# Nanobody variants against a ChrR-like cupin domain

The target is a ChrR-like cupin domain-containing protein from Polyangiales.

Target sequence: MELSVLRAHPDGGLTFLVRMREGARAERHGHPGGEETYVLTGKLRIDRRVDASNEPQPDATLSAGEYFFAPVGEVHEGFAVEETTFLVVAPGGIARP

Starting nanobody (VHH), numbered sequentially along the chain: QVQLVESGGGLVQAGGSLRLSCAASGFTFSILAAHWYRQAPGKEREWVAAIIIERGTTHYADSVKGRFTISRDNAKNTVYLQMNSLKPEDTAVYYCNVIELDSSLTQDNYWGQGTQVTVSA

All structures here are computed, and every binding outcome is a prediction drawn from them rather than a measurement.

## 1. H35V

Against the incumbent, here the starting design, H35V likely loses on binding. The binder's H35, in CDR1, packs against target A8 and hydrogen-bonds to the backbone of target H9. Valine is shorter, has no polar group and only grazes A8. Binder L105 also loses contact with target I94. The position appears to benefit from a side chain that both packs and hydrogen-bonds along this strand.

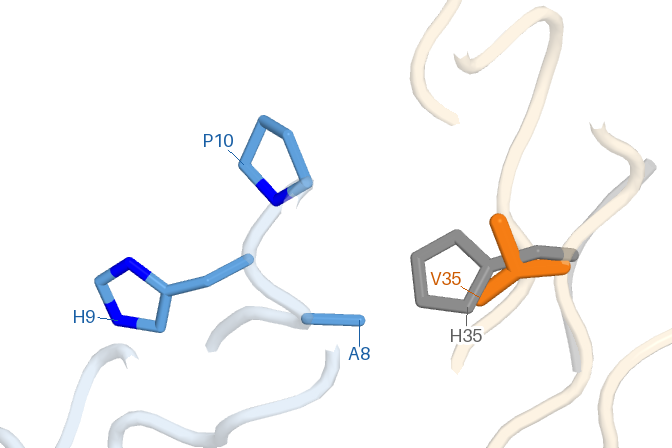
H35V beside target A8, H9 and P10, with the old side chain in gray, the new one in orange and target residues in blue. Only one of the repeated predictions is pictured each time, with dashes for its possible hydrogen bonds; the text follows the consensus of the predictions, so the two can differ.

## 2. R55Y

Versus the incumbent, the R55Y variant is probably an equally good binder. In CDR2, R55 hydrogen-bonds to target S4 and the backbone of target V5, and tyrosine keeps only the S4 bond. CDR3 gains packing on target A26 and G93 but loses some on I94, along with the salt bridge from binder D102 to target R96. Neither the charge at 55 nor the V5 bond seems essential, and R55 stays.

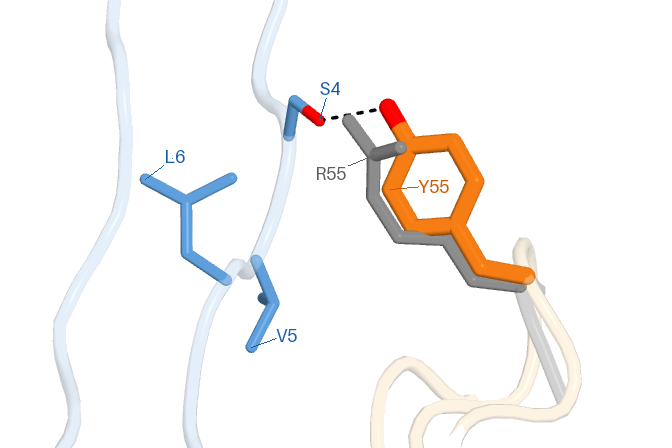
R55Y with target S4, V5 and L6.

## 3. L105R

What L105R does is reduce predicted binding. The binder's L105, in CDR3, lies against the hydrophobic target residues M1, L3 and I94. Arginine keeps M1 and L3 and trades I94 for F16. Its aliphatic stem can still pack, so the cost may come from bringing a charged group into largely nonpolar surroundings.

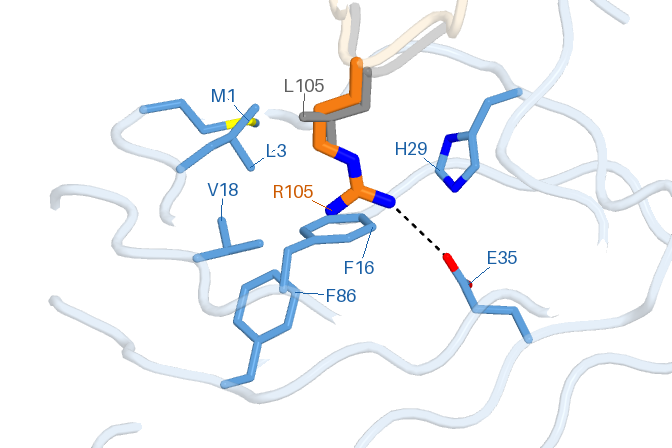
L105R with target M1, L3, F16, V18, H29, E35 and F86.

## 4. I52L

Against the incumbent, I52L likely ties on binding. The binder's I52, in CDR2, rests along the target strand at V5, L6, R7 and A8, and leucine covers the same stretch. Binder L105 loses contact with target I94 at no evident cost. The strand seems indifferent to where this hydrophobic side chain branches, and I52 is retained.

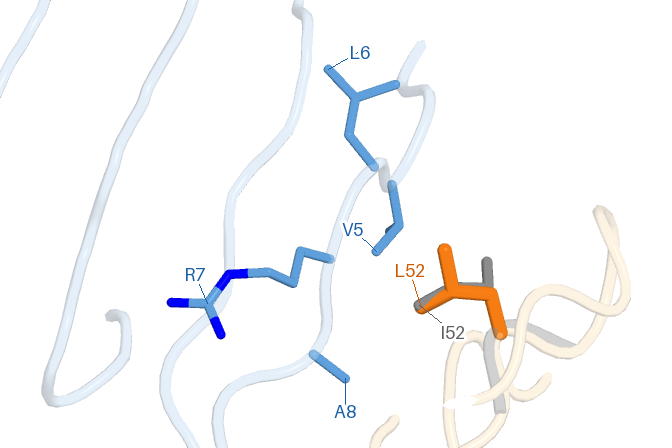
I52L with target V5, L6, R7 and A8.

## 5. L105K

Versus the incumbent, the L105K variant is probably the weaker binder. Of leucine's target partners M1, L3 and I94, lysine keeps only M1, and binder Y37 stops packing on target P10. As with arginine, a flexible, positively charged side chain appears poorly suited to this patch, even though the acidic target E35 is nearby.

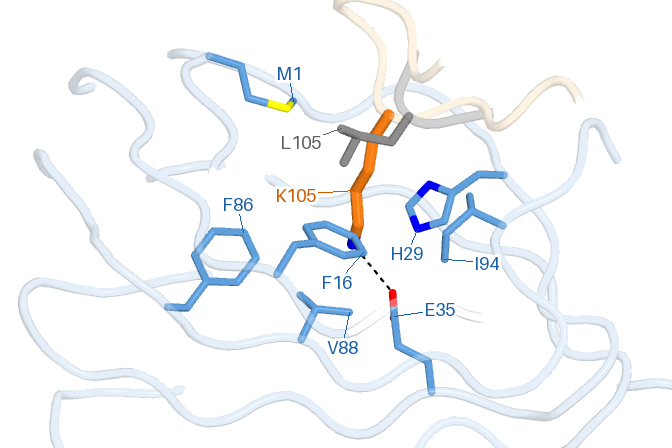
L105K with target M1, F16, H29, E35, F86, V88 and I94.

## 6. I52T

In the prediction, I52T leaves binding as it was. The smaller threonine still packs on target V5 and R7 but gives up L6 and A8. Its neighbours may compensate: binder A50 packs on A8, R55 packs on L6, and E54 hydrogen-bonds to target S4. The bond from R55 to the V5 backbone is lost, as is packing on target P10 and I94. With no net gain, I52 stays.

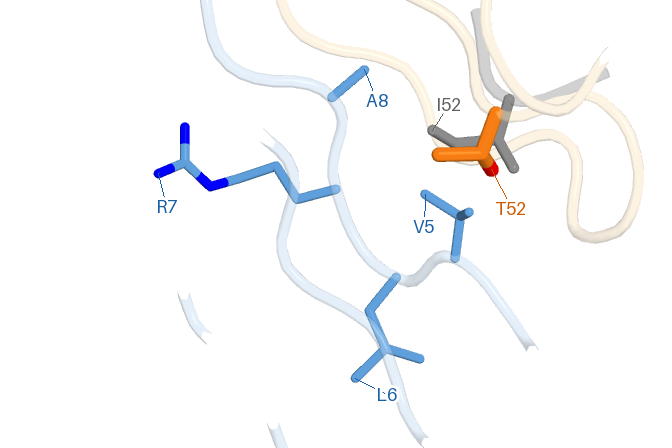
I52T with target V5, L6, R7 and A8.

## 7. H35R

Against the incumbent, H35R likely loses on binding. Arginine preserves histidine's hydrogen bond to the target H9 backbone but packs on target G12 instead of A8. The binder's Y37 and L105 also lose packing on target P10 and I94, respectively. Taken with H35V, this suggests that the hydrogen bond alone is insufficient and that the compact ring's fit against A8 matters at this stage.

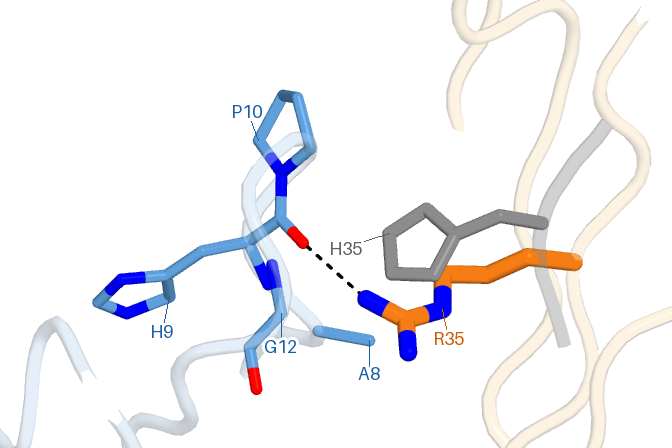
H35R with target A8, H9, P10 and G12.

## 8. I99S

Versus the incumbent, the I99S variant probably binds equally well. The binder's I99, in CDR3, packs on target L14, whereas serine merely brushes target G12. Binder L105 shifts from target I94 toward V18 and A26, and binder Y37 loses its packing on target P10. The contact from position 99 appears dispensable, perhaps because binder L101 and Q107 also cover L14. I99 is retained.

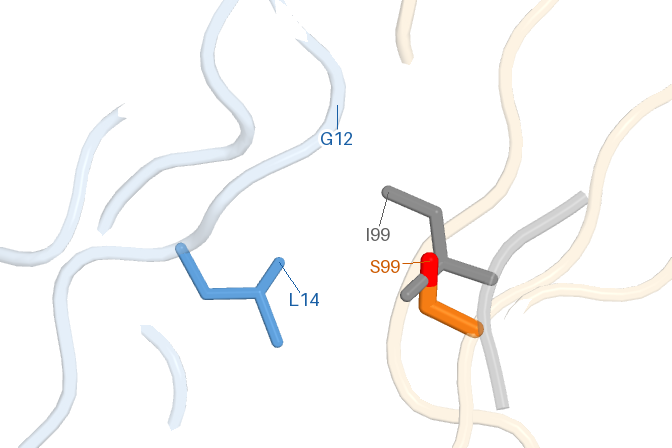
I99S with target G12 and L14.

## 9. I52N

What I52N does is sharply reduce predicted binding. Isoleucine packs along target V5 to A8, but with asparagine the complex cannot be modelled with confidence, so no new contacts can be assigned. Leucine and threonine are both tolerated here, and both carry methyl groups. Asparagine offers a polar amide instead, which suggests that the position needs some nonpolar surface against the strand.

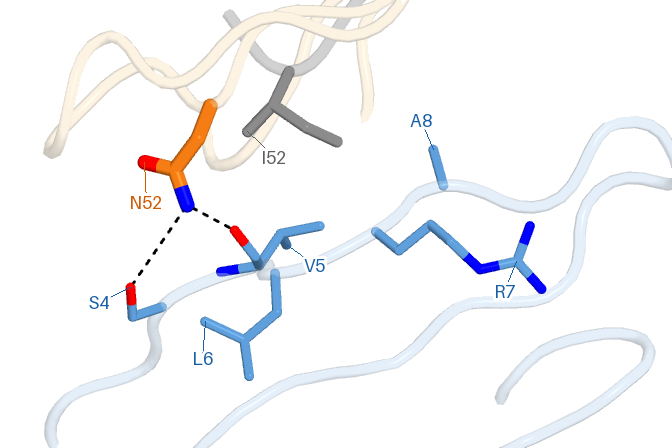
I52N with target S4, V5, L6, R7 and A8.

## 10. L105Y

Against the incumbent, L105Y likely wins on binding. Tyrosine keeps leucine's contacts with target M1 and I94, gives up L3 and adds F16, A26 and H29, while its hydroxyl hydrogen-bonds to target E35. Binder I99 and Q107 gain packing on target G12 and G93, respectively, although the D102 salt bridge to target R96 and the Q107 backbone bond to I94 are lost.

A neutral aromatic ring with a polar tip plausibly fills this pocket better than leucine, without the charge that arginine and lysine bring. L105Y is carried forward in the new incumbent.

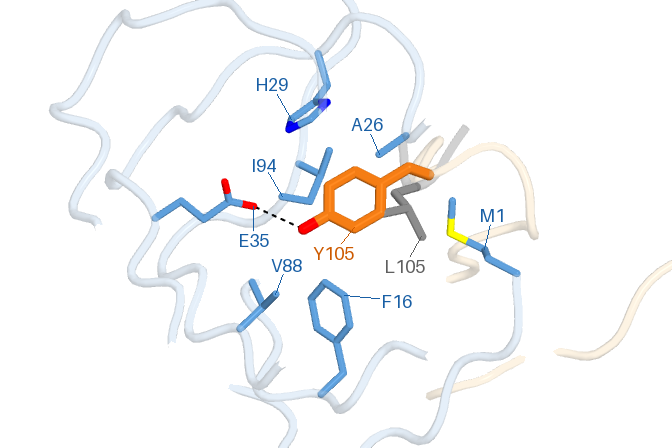
L105Y with target M1, F16, A26, H29, E35, V88 and I94.

## 11. Y105S

Versus the incumbent, the Y105S variant is probably a far weaker binder. Serine has only glancing contact with target M1 and I94, and it loses the packing on F16, A26 and H29 and the bond to E35. Packing by binder Y37, L101 and Q107 also recedes. The R96 salt bridge and I94 backbone bond to the target return but do not make up the difference. A hydroxyl appears to be of little use without the ring that fills the pocket and positions it.

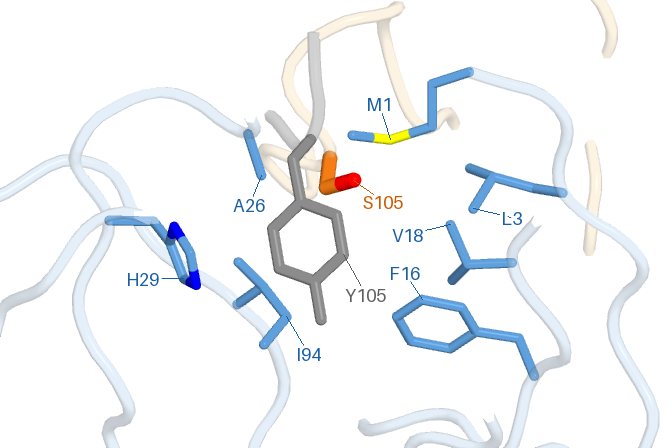
Y105S with target M1, L3, F16, V18, A26, H29 and I94.

## 12. L32V

What L32V does is boost predicted binding. Both leucine and valine at this CDR1 position pack on target V5, so the differences lie elsewhere. Binder D102 regains its salt bridge to target R96, Y105 packs on target L3 and T106 on target A95, while some packing on target P10, G12 and F16 is lost. The shorter side chain may let the binder settle differently, but the local contact does not explain the gain. The new incumbent carries V32 and Y105.

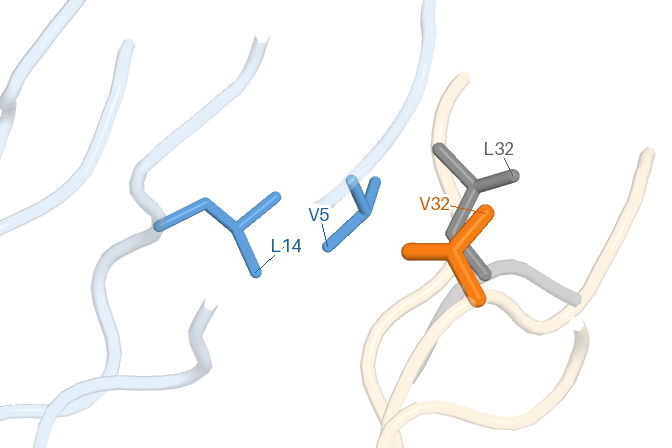
L32V with target V5 and L14.

## 13. T106P

Against the incumbent, T106P likely ties on binding. In CDR3, T106 packs along the target loop at I94, A95 and R96, and proline keeps only R96. Binder S104 gains packing and a backbone hydrogen bond with target E27, and binder Y105 firms up its bond to target E35 while losing L3. Proline restricts the backbone and may redistribute the contacts of CDR3 without improving them overall. T106 stays.

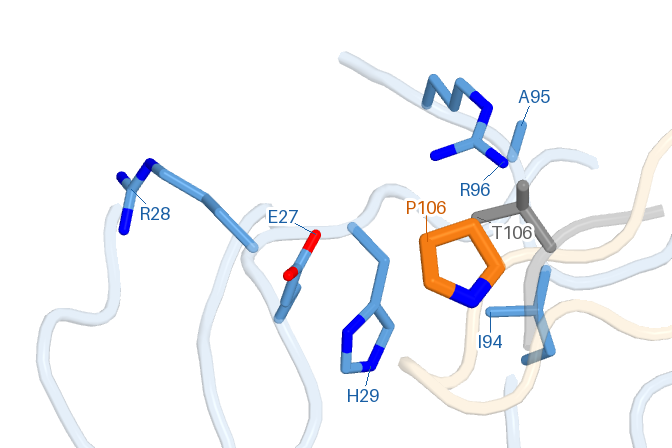
T106P with target E27, R28, H29, I94, A95 and R96.

## 14. R55K

Versus the incumbent, the R55K variant is probably just as good a binder. Lysine keeps the positive charge but loses arginine's hydrogen bonds to target S4 and the V5 backbone, and it sits only loosely by S4 and L6. Together with R55Y, this suggests that these bonds contribute little, perhaps because water can satisfy the same groups. R55 is retained.

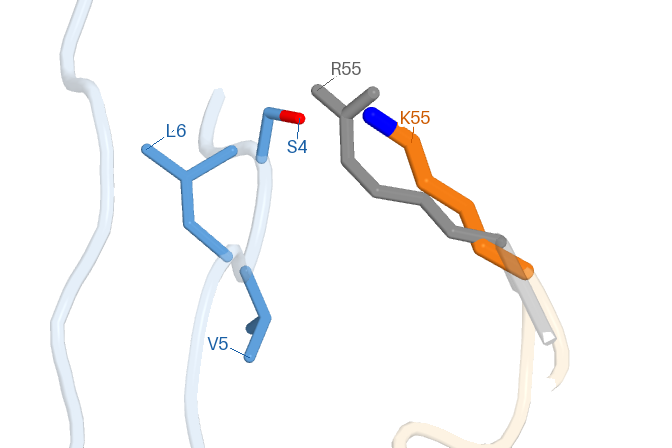
R55K with target S4, V5 and L6.

## 15. A33V

The predicted effect of A33V is to boost binding. The binder's A33, in CDR1, hardly reaches target A8 and L14. Valine packs on A8, taking over from binder H35 and I52. In CDR3, I99 and L101 regain target G12 and F16, and S104 forms a backbone bond with target E27, while the D102 salt bridge to target R96 is lost. The added methyl groups probably fill a small gap above the strand. V33 joins V32 and Y105 in the incumbent.

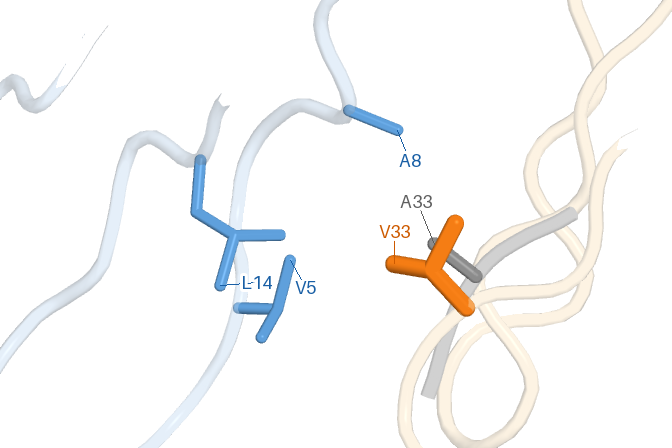
A33V with target V5, A8 and L14.

## 16. T57S

Against the incumbent, T57S likely ties on binding. Neither threonine nor serine at this CDR2 position makes lasting contact with the target. Removing a methyl group away from the interface would be expected to matter little, and T57 stays.

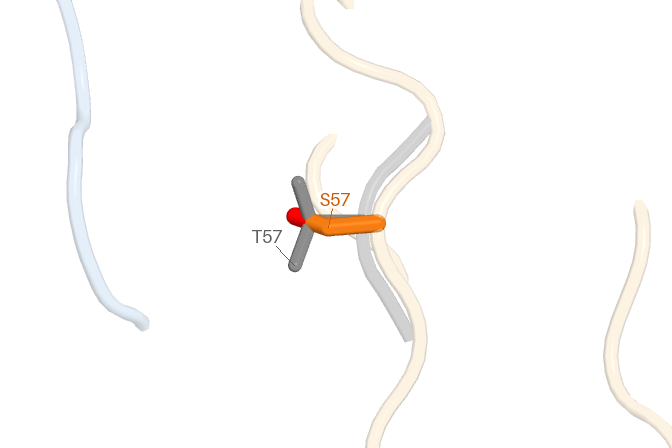
T57S, with no target residue close enough to be drawn.

## 17. A50P

Versus the incumbent, the A50P variant is probably the stronger binder. The binder's A50, in CDR2, only skims target A8, whereas the proline ring packs against it. The adjoining framework also engages more closely: binder W47 adds packing on target A8 and H9, and binder R45 forms a salt bridge with target D11. A little more nonpolar bulk, and possibly a stiffer backbone, may seat this face against the strand. P50 is carried forward.

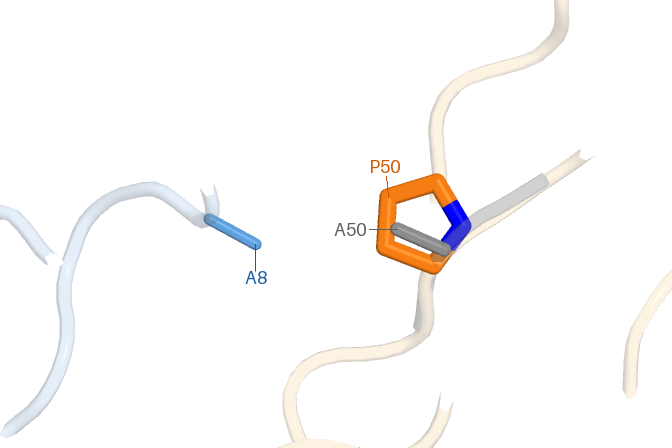
A50P with target A8.

## The final design

The best design overall combines L32V, A33V, A50P and L105Y. It is predicted to bind far better than the starting nanobody, and its interface is modelled with confidence.

Final sequence: QVQLVESGGGLVQAGGSLRLSCAASGFTFSIVVAHWYRQAPGKEREWVAPIIIERGTTHYADSVKGRFTISRDNAKNTVYLQMNSLKPEDTAVYYCNVIELDSSYTQDNYWGQGTQVTVSA

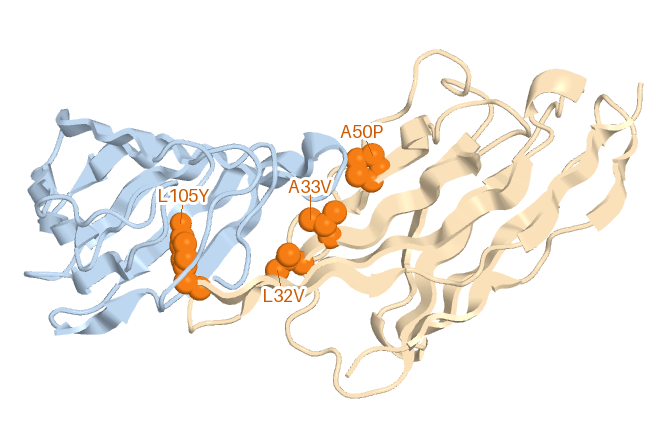
The final complex, with the target in pale blue, the binder in pale orange and the side chains that differ from the start as orange spheres.

## What this target wants from a binder

The predictions favor a large, neutral aromatic side chain at binder position 105. Tyrosine there packs among target M1, L3, F16, A26, H29 and I94 and hydrogen-bonds to E35. Arginine and lysine fare worse than leucine, and serine far worse than tyrosine. Around this anchor, binder L101 covers target L3 and F16, S104 pairs with the target E27 backbone, Q107 bonds to the backbones of target G12 and I94, and D108 forms a salt bridge with target R96.

Along the target strand from V5 to P10, the predictions favor compact nonpolar side chains: binder V32 against V5, and V33 and P50 against A8, flanked by framework W47. Just beyond it, binder Y37 and R45 engage target D11. Binder position 52 accepts isoleucine, leucine or threonine. Histidine is preferred at binder position 35, although it is tested only in the starting design and is not among the final design's main contacts.

Binder positions 55, 57, 99 and 106 tolerate the changes tried. The changes to avoid, according to the predictions, are a positive charge or a very small side chain at 105, asparagine at 52, and valine or arginine at 35.